# Fitting a nanobody to a transglutaminase-like domain

How should a binder meet a stretch of β-strands where positively charged lysines and arginines lie among aromatic and aliphatic side chains? Charge, shape and backbone hydrogen bonding all need accommodating at this site on a transglutaminase-like domain-containing protein from Pseudarcicella hirudinis.

Target sequence: MKHYFQKPKASDLIEMPSFDKLRTFSRICGVIPKAASQAEKLSEQFKGKPLRTTLFSVYKFCRENINYREDAQGIEQIRLPSQTWYDRKRGVDCEDFAIFCSAILINLKIPHRVCMVDYGNGWQHVLILIPSKNCNYILDPVNPGFNKLKAYKRIKYQSF

Starting nanobody (VHH, 124 residues): QVQLVESGGGLVQAGGSLTLSCVASGRTSSLIAMGWFRQAPGKEREFVAAINRLDGSTNYADSVKGRFTISRDDAKNTVYLQMNSLKPEETAVYYCAASEIYDTDFTPKNFDYWGQGTQVTVSS

The two are predicted to dock like this:
């Protein structure tokens, strides 16, 4: 069994009220530099591959190891990667996957955009878009299909 | 803050062409929507064209499809509007607009930043 992460600290779980989704998005993006420092060991296994293969490997790793579970009503839980790994069997929400994946991509030196998406019923989802010269790739482990972006009403992002 | 400065307006005969430019400055790295609106005297500001910086997709008002083209140069933080086959009813002040949120409803309220406008006059 491989130990990718140290035991999470109290600061690796951030709780906040869920009524201001744009403020929540700012906090998600704000923790990513610290999140990256936690993912260095895990990220080694993804090095040395072409971009698409790398992204699929990260997607597959998340799908196979980390369960999805929506946050409780009214409360946003923002997890740094060590906390996501600790909670992986109980399940984590889309922002936790996005932070986890962004942390890996930073260690791989892959430029990307963390996106918040409104599919028509309000800001609901966070995912990653990776620009490439011919196309964009989508990294969204919550989506059962790799490299999929559903039609959206609104989208906002921050680059990393 | 973001500042938008339009240029390229002027007088042109019907059937002519004109290229508008909009240069964005300031905190532009998170801008995702950029586009053009226009306002004729006595009328409300109306959508003309927009580009999504995330994927490069474009959207046009029905009245300009096939004649106008929006494009961009990200290195220069500049958006262009190529206007061909201009009609007298397209006489208006043209405004550059931008937002950190892309919204598929292209209404003025969904754009956070606005230029001062550039006059386009199409003579008959």
């Amino acid at each position: 069994m491989k130990h990718y992460f140290q035991k999470p600290k109290a600061s690796d779980l951030i709780e906040m009220p869920s009524f201001d989704k744009l403020r929540t998005f700012s906090r998600i993006c704000g923790v990513i530099p610290k999140a990256a420092s936690q993912a260095e060991k895990l990220s080694e296994q993804f090095k040395g591959k072409p971009l698409r293969t790398t992204l699929f490997s990260v997607y597959k790793f998340c799908r196979e190891n980390i369960n999805y579970r929506e946050d409780a009503q009214g409360i946003e839980q923002i997890r740094l990667p060590s906390q996501t790994w600790y909670d992986r069997k109980r399940g984590v929400d889309c922002e936790d996957f996005a932070i986890f994946c962004s942390a890996i991509l930073i260690n791989l030196k892959i430029p990307h955009r963390v996106c918040m998406v409104d599919y028509g019923n309000g800001w609901q989802h966070v995912l990653i878009l990776i620009p490439s010269k011919n196309c964009n790739y989508i990294l969204d482990p919550v989506n059962p299909g790799f490299n999929k972006l559903k039609a959206y009403k609104r989208i906002k992002y921050q680059s990393f | 803050q973001v500042q938008l400065v339009e240029s390229g307006g002027g007088l042109v005969q019907a059937g002519g062409s004109l290229t508008l430019s909009c240069v964005a400055s300031g905190r532009t790295s998170s801008l995702i929507a950029m586009g053009w609106f226009r306002q004729a005297p006595g009328k409300e500001r109306e959508f003309v064209a927009a580009i999504n910086r995330l994927d490069g997709s474009t959207n046009y008002a029905d009245s300009v499809k096939g004649r106008f083209t929006i494009s961009r140069d990200d290195a220069k933080n500049t958006v262009y509007l190529q206007m061909n086959s201009l009609k007298p009813e397209e006489t208006a002040v043209y405004y550059c607009a931008a937002s950190e949120i892309y919204d598929t409803d292209f209404t003025p309220k969904n754009f956070d930043y606005w230029g001062q406008g550039t006059q386009v006059t199409v003579s008959s």

Every structure and binding outcome here is computed rather than measured. Numbering runs sequentially along each chain, not by an antibody scheme. All mutations are in the binder, and each trial starts from the baseline, the best design so far.

## Trial 1

Problem: Is the Ile101→Phe variant predicted to be worse at binding the target than the baseline?

Solution: Yes, it is predicted to be far worse. In CDR3, Ile101 rests against the target's Trp123, Arg154 and Lys156. With phenylalanine, no reliable complex emerges, perhaps because the ring fits this surface poorly.

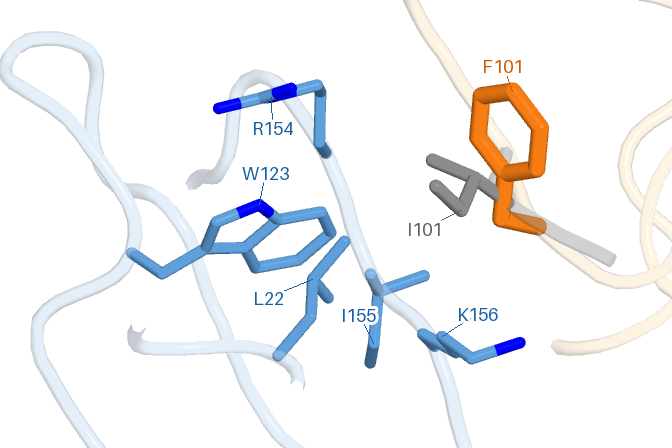
Ile101→Phe, old side chain gray and new orange, with target residues including Trp123, Arg154 and Lys156 in blue. In every panel, a dashed line is a polar contact in that particular model; the description keeps to bonds found in a majority of the models.

## Trial 2

Problem: What happens to predicted binding if we go with Thr104→Lys?

Solution: Predicted binding weakens. Thr104 in CDR3 lies against target Lys153, and their backbones share a hydrogen bond. Lysine keeps both contacts and adds a hydrogen bond to target Tyr152's backbone, but repulsion between the lysines may outweigh that gain.

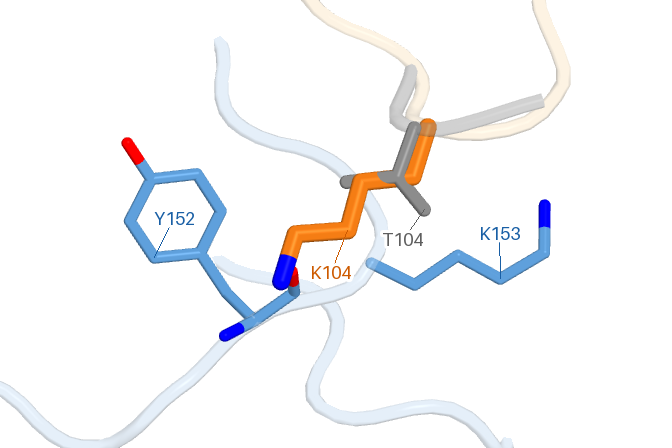
Thr104→Lys beside target Tyr152 and Lys153.

## Trial 3

Problem: Is the Ser30→Met, Thr104→Tyr variant expected to bind worse than the baseline?

Solution: Yes, far worse in the prediction. Ser30 in CDR1 only grazes target Tyr157, while Thr104 pairs with target Lys153's backbone. The variant cannot be placed confidently, and either bulkier side chain could be responsible.

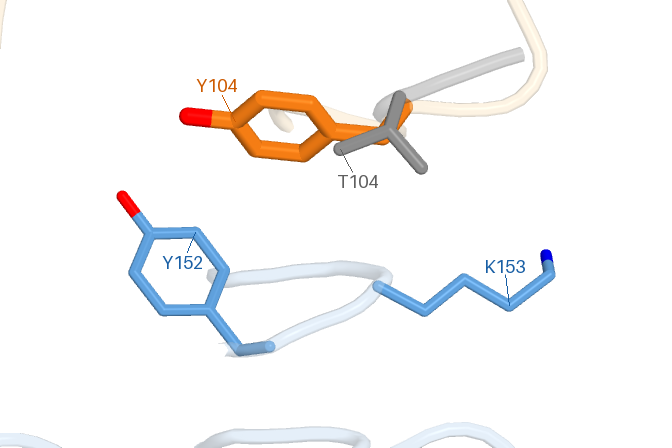
Thr104→Tyr beside target Tyr152 and Lys153.

## Trial 4

Problem: Is the Asn52→Tyr variant modelled as worse at binding the target than the baseline?

Solution: Yes, it is modelled as much worse. Asn52 in CDR2 hydrogen-bonds to target Tyr152. Replacing its compact amide with a large ring leaves no dependable pose, possibly through crowding or loss of that bond.

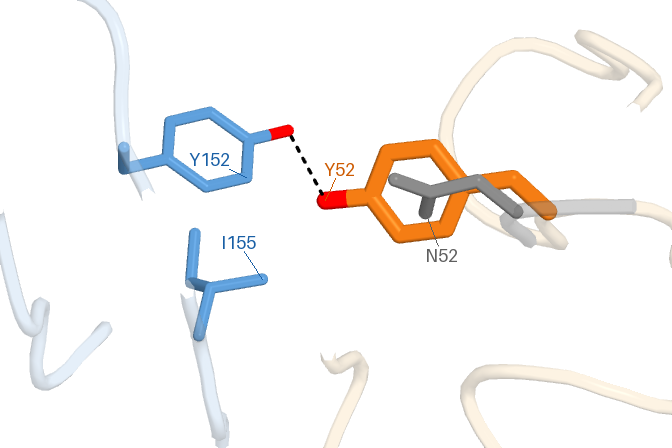
Asn52→Tyr with target Tyr152 and Ile155.

## Trial 5

Problem: What happens to computed binding with Ile32→Tyr?

Solution: Computed binding gets much weaker. Ile32 in CDR1 sits on the target's Ile155 and Tyr157. Tyrosine may be too large for this hydrophobic contact, and the binder's placement becomes uncertain.

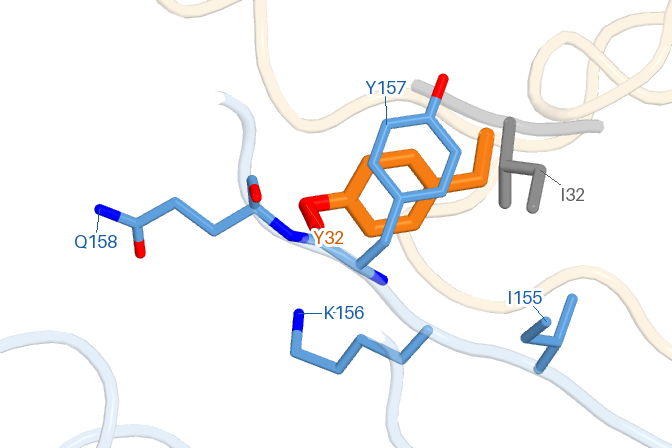
Ile32→Tyr with target Ile155, Lys156, Tyr157 and Gln158.

## Trial 6

Problem: Is the Asp55→Asn variant predicted to bind worse than the baseline?

Solution: Yes, the prediction is worse. Either residue at this CDR2 position only brushes target Asn136 and Tyr152, so contacts do not explain the loss. The negative charge might help at longer range near this basic surface.

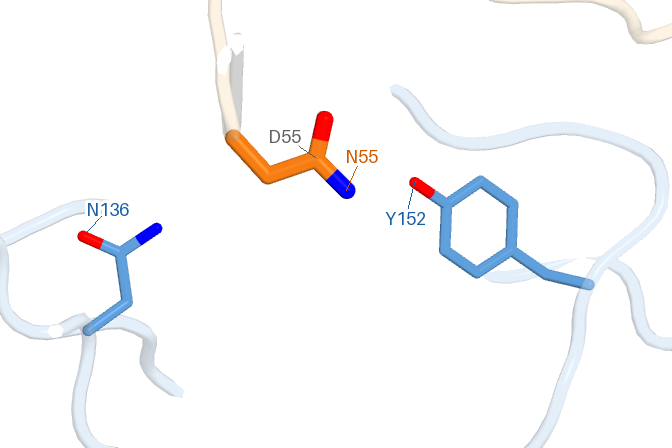
Asp55→Asn near target Asn136 and Tyr152.

## Trial 7

Problem: Is the Ile32→Val variant expected to be worse at binding the target than the baseline?

Solution: No, it is predicted to be about equivalent. The shorter valine keeps contact with target Tyr157 but loses target Ile155. Two gains may compensate: a backbone hydrogen bond from binder Arg53 to target Arg113, and contact between binder Ile101 and target Leu22. The baseline retains Ile32.

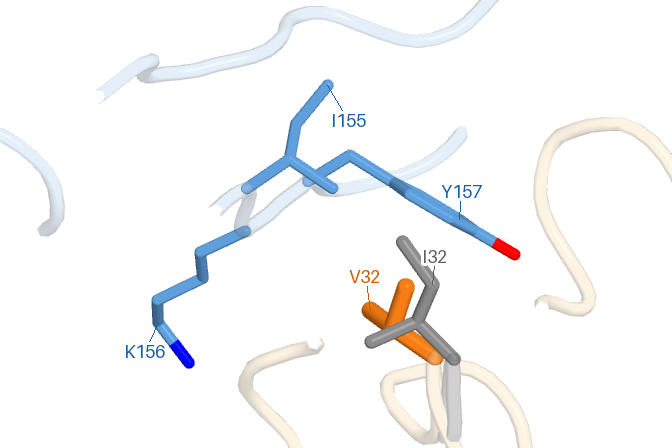
Ile32→Val with target Ile155, Lys156 and Tyr157.

## Trial 8

Problem: What happens to modelled binding if we go with Ser29→Glu and Tyr102→Arg?

Solution: Modelled binding weakens sharply, with no convincing complex. Ser29 in CDR1 hardly reaches target Tyr157, whereas Tyr102 in CDR3 leans on target Tyr152 and pairs backbones with target Ile155. Trading that ring for a positive charge is a plausible cause, but this trial cannot separate the mutations.

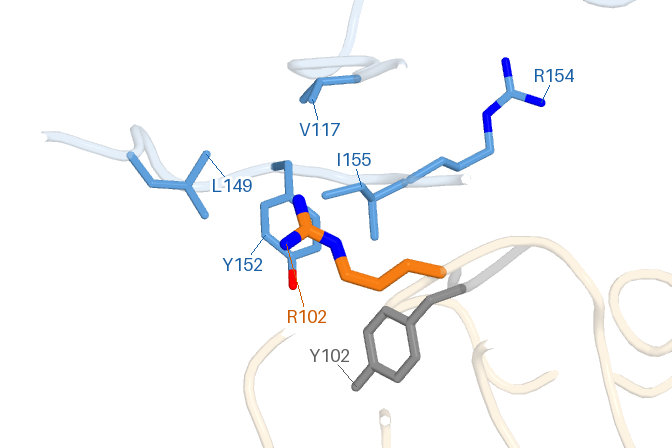
Tyr102→Arg, laid onto the earlier design's pose, near target Tyr152, Arg154 and Ile155.

## Trial 9

Problem: Is the Ile32→Lys variant predicted to bind worse than the baseline?

Solution: Yes, far worse by prediction. Isoleucine's contact with target Ile155 and Tyr157 gives way to an unresolved pose. A long, charged side chain probably suits this hydrophobic patch poorly, especially beside target Lys156.

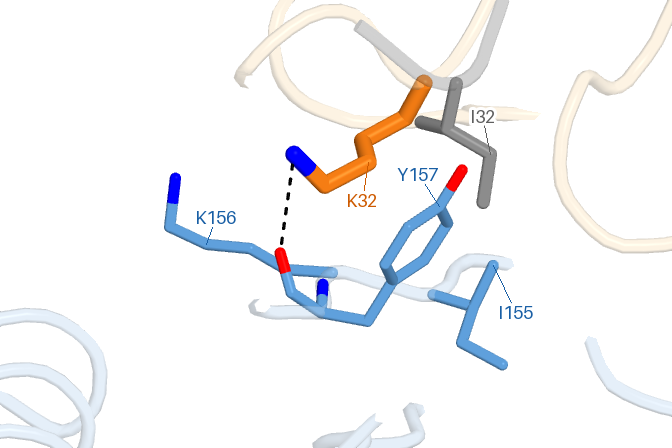
Ile32→Lys with target Ile155, Lys156 and Tyr157.

## Trial 10

Problem: Is the Tyr102→Leu, Asp103→Thr variant computed to be worse at binding the target than the baseline?

Solution: Yes, it is computed to be much worse. These CDR3 mutations remove the ring that meets target Tyr152 and the carboxylate that forms a salt bridge with target Lys153. No trustworthy pose remains, and neither mutation can be blamed alone.

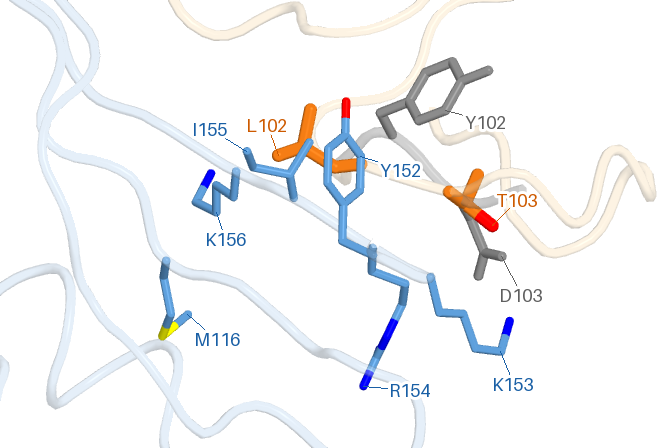
Tyr102→Leu and Asp103→Thr, laid onto the earlier design's pose, near target Tyr152, Lys153, Arg154 and Ile155.

## Trial 11

Problem: What happens to predicted binding with Ser29→Glu and Asp103→Ser?

Solution: Predicted binding improves, and both mutations enter the baseline. Glu29, like serine, only skims target Tyr157. Ser103 still lies against target Arg154 but gives up the salt bridge to target Lys153, which is evidently dispensable in this combination. The contacts do not explain the gain, and neither mutation earns sole credit.

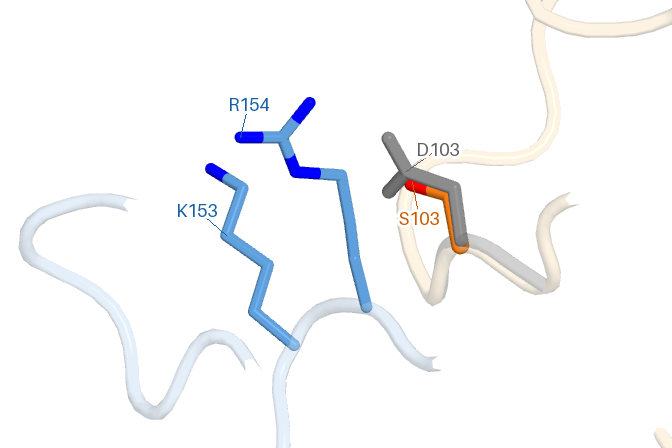
Asp103→Ser beside target Lys153 and Arg154.

## Trial 12

Problem: Is the Ile32→Asn, Thr104→Arg variant expected to bind worse than the baseline?

Solution: Yes, it is expected to be far worse. Asn32 keeps contact with target Tyr157 but trades packing against target Ile155 and Lys156 for a hydrogen bond to Ile155's backbone. Arg104 keeps the backbone bond to target Lys153, loses the packing there, and bonds to target Tyr152's backbone.

Elsewhere, binder Arg53 and Leu54 gain backbone hydrogen bonds to target Arg113, Leu54 loses its bond to target Asn136, and binder Tyr102 loses its packing with target Tyr152. The new polar contacts apparently cannot repay these losses.

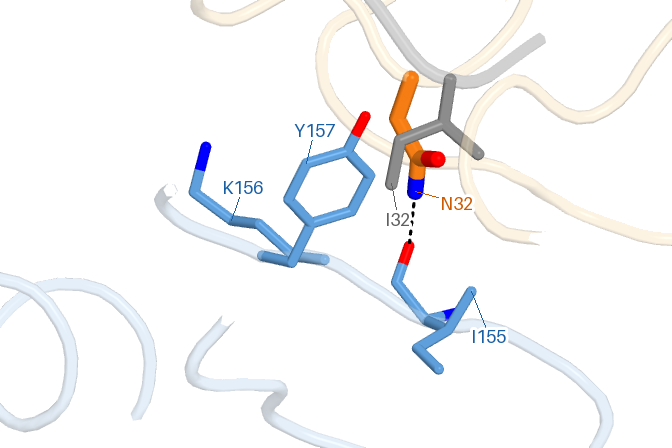
Ile32→Asn with target Ile155, Lys156 and Tyr157.

## Trial 13

Problem: Is the Leu54→Ile, Ser103→Leu variant predicted to be worse at binding the target than the baseline?

Solution: Yes, it is predicted to be much worse. Leu54 in CDR2 nestles among target Arg113, Leu129, Ile155 and Tyr157, while Ser103 meets target Arg154. The variant has no reliable placement, and this trial alone cannot say which mutation is responsible.

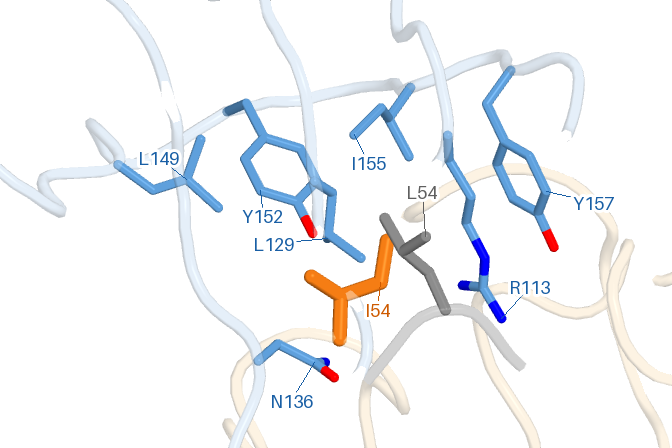
Leu54→Ile among target residues including Arg113, Leu129, Ile155 and Tyr157.

## Trial 14

Problem: What happens to computed binding if we go with Leu54→Ile alone?

Solution: Computed binding improves, and Ile54 joins the baseline. It keeps the packing with target Leu129, Ile155 and Tyr157 and the backbone hydrogen bond to target Asn136. It loses contact with target Arg113, which now lies near the like-charged binder Arg53.

These changes do not explain the gain, though isoleucine's branching may fit the hydrophobic patch better. The result also points to Ser103→Leu as the damaging mutation in trial 13.

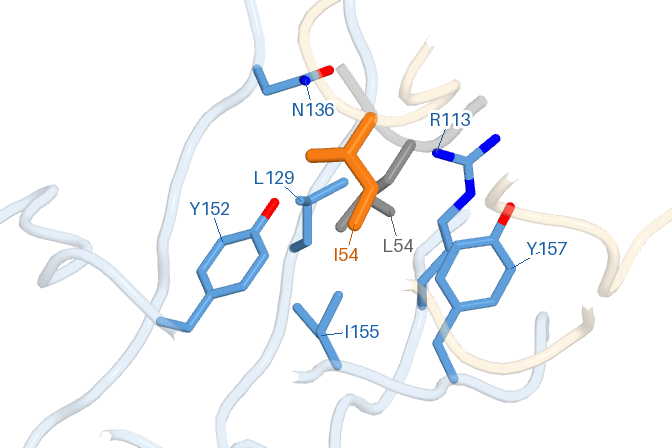
Leu54→Ile with target Arg113, Leu129, Asn136, Ile155 and Tyr157.

## Trial 15

Problem: Is the Ile54→Leu, Thr104→Arg variant modelled as binding worse than the baseline?

Solution: Yes, far worse in the model. Leu54 regains contact with target Arg113, and binder Arg53 no longer sits close to that charge. Arg104 preserves threonine's contacts with target Lys153. Reverting position 54 undoes a gain, but the large drop suggests that arginine also costs something, perhaps through charge repulsion.

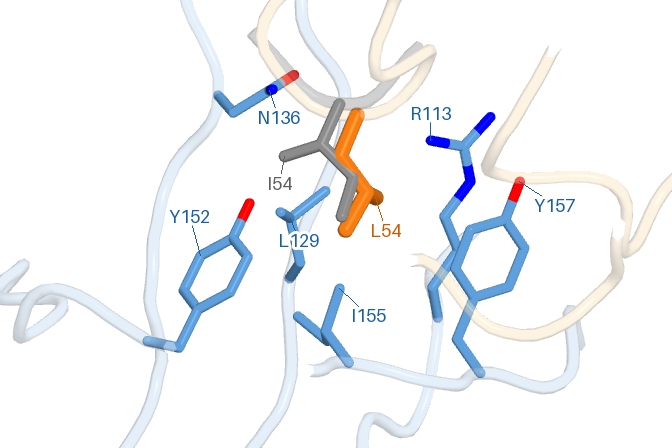
Ile54→Leu with target Arg113, Leu129, Ile155 and Tyr157.

## Trial 16

Problem: Is the Ile101→Val variant expected to be worse at binding the target than the baseline?

Solution: Yes, it is expected to be far worse. Valine still meets target Trp123, Arg154 and Lys156, but neighbouring binder Tyr102 loses its packing against target Ile155. Since phenylalanine also fares poorly, this position seems to need a closely matched size and shape.

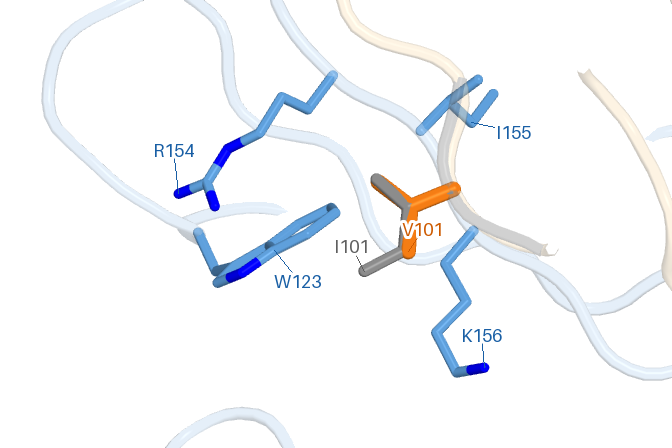
Ile101→Val with target Trp123, Arg154, Ile155 and Lys156.

## What this target wants

The best design comes from trial 14 and carries Ser29→Glu, Leu54→Ile and Asp103→Ser. It is predicted to bind far better than the start, with a confidently modelled interface.

Final sequence: QVQLVESGGGLVQAGGSLTLSCVASGRTESLIAMGWFRQAPGKEREFVAAINRIDGSTNYADSVKGRFTISRDDAKNTVYLQMNSLKPEETAVYYCAASEIYSTDFTPKNFDYWGQGTQVTVSS

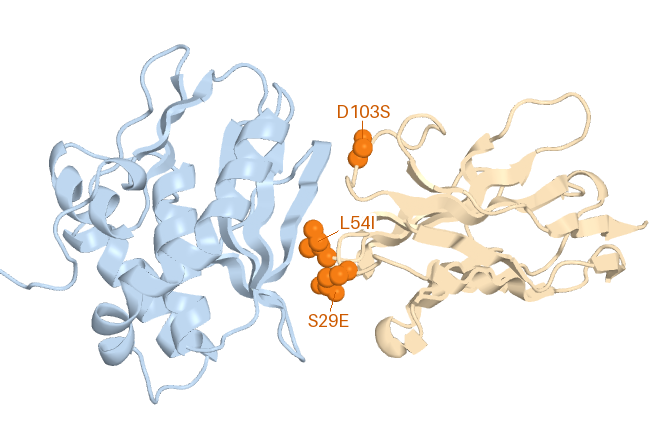
The final complex, target pale blue and binder pale orange, with side chains that differ from the start as orange spheres.

The predictions favor a CDR3 running along the target's strand, with binder Tyr102 and Thr104 pairing backbones with target Ile155 and Lys153. They favor isoleucine at binder position 101 and accept a small serine at 103. Binder Glu100, never varied, forms a salt bridge with target Lys156.

Over target Ile155 and Tyr157, they favor branched aliphatic side chains: isoleucine or valine at binder position 32, and isoleucine at 54. Nearby, they prefer the binder's hydrogen-bonding Asn52 and acidic Asp55 to the replacements tried.

The predictions argue against aromatic bulk at binder positions 32, 52 and 101, valine at 101, leucine at 103, and positive charge at 32 or 104. Replacing binder Tyr102 also looks risky, though that evidence comes only from paired mutations.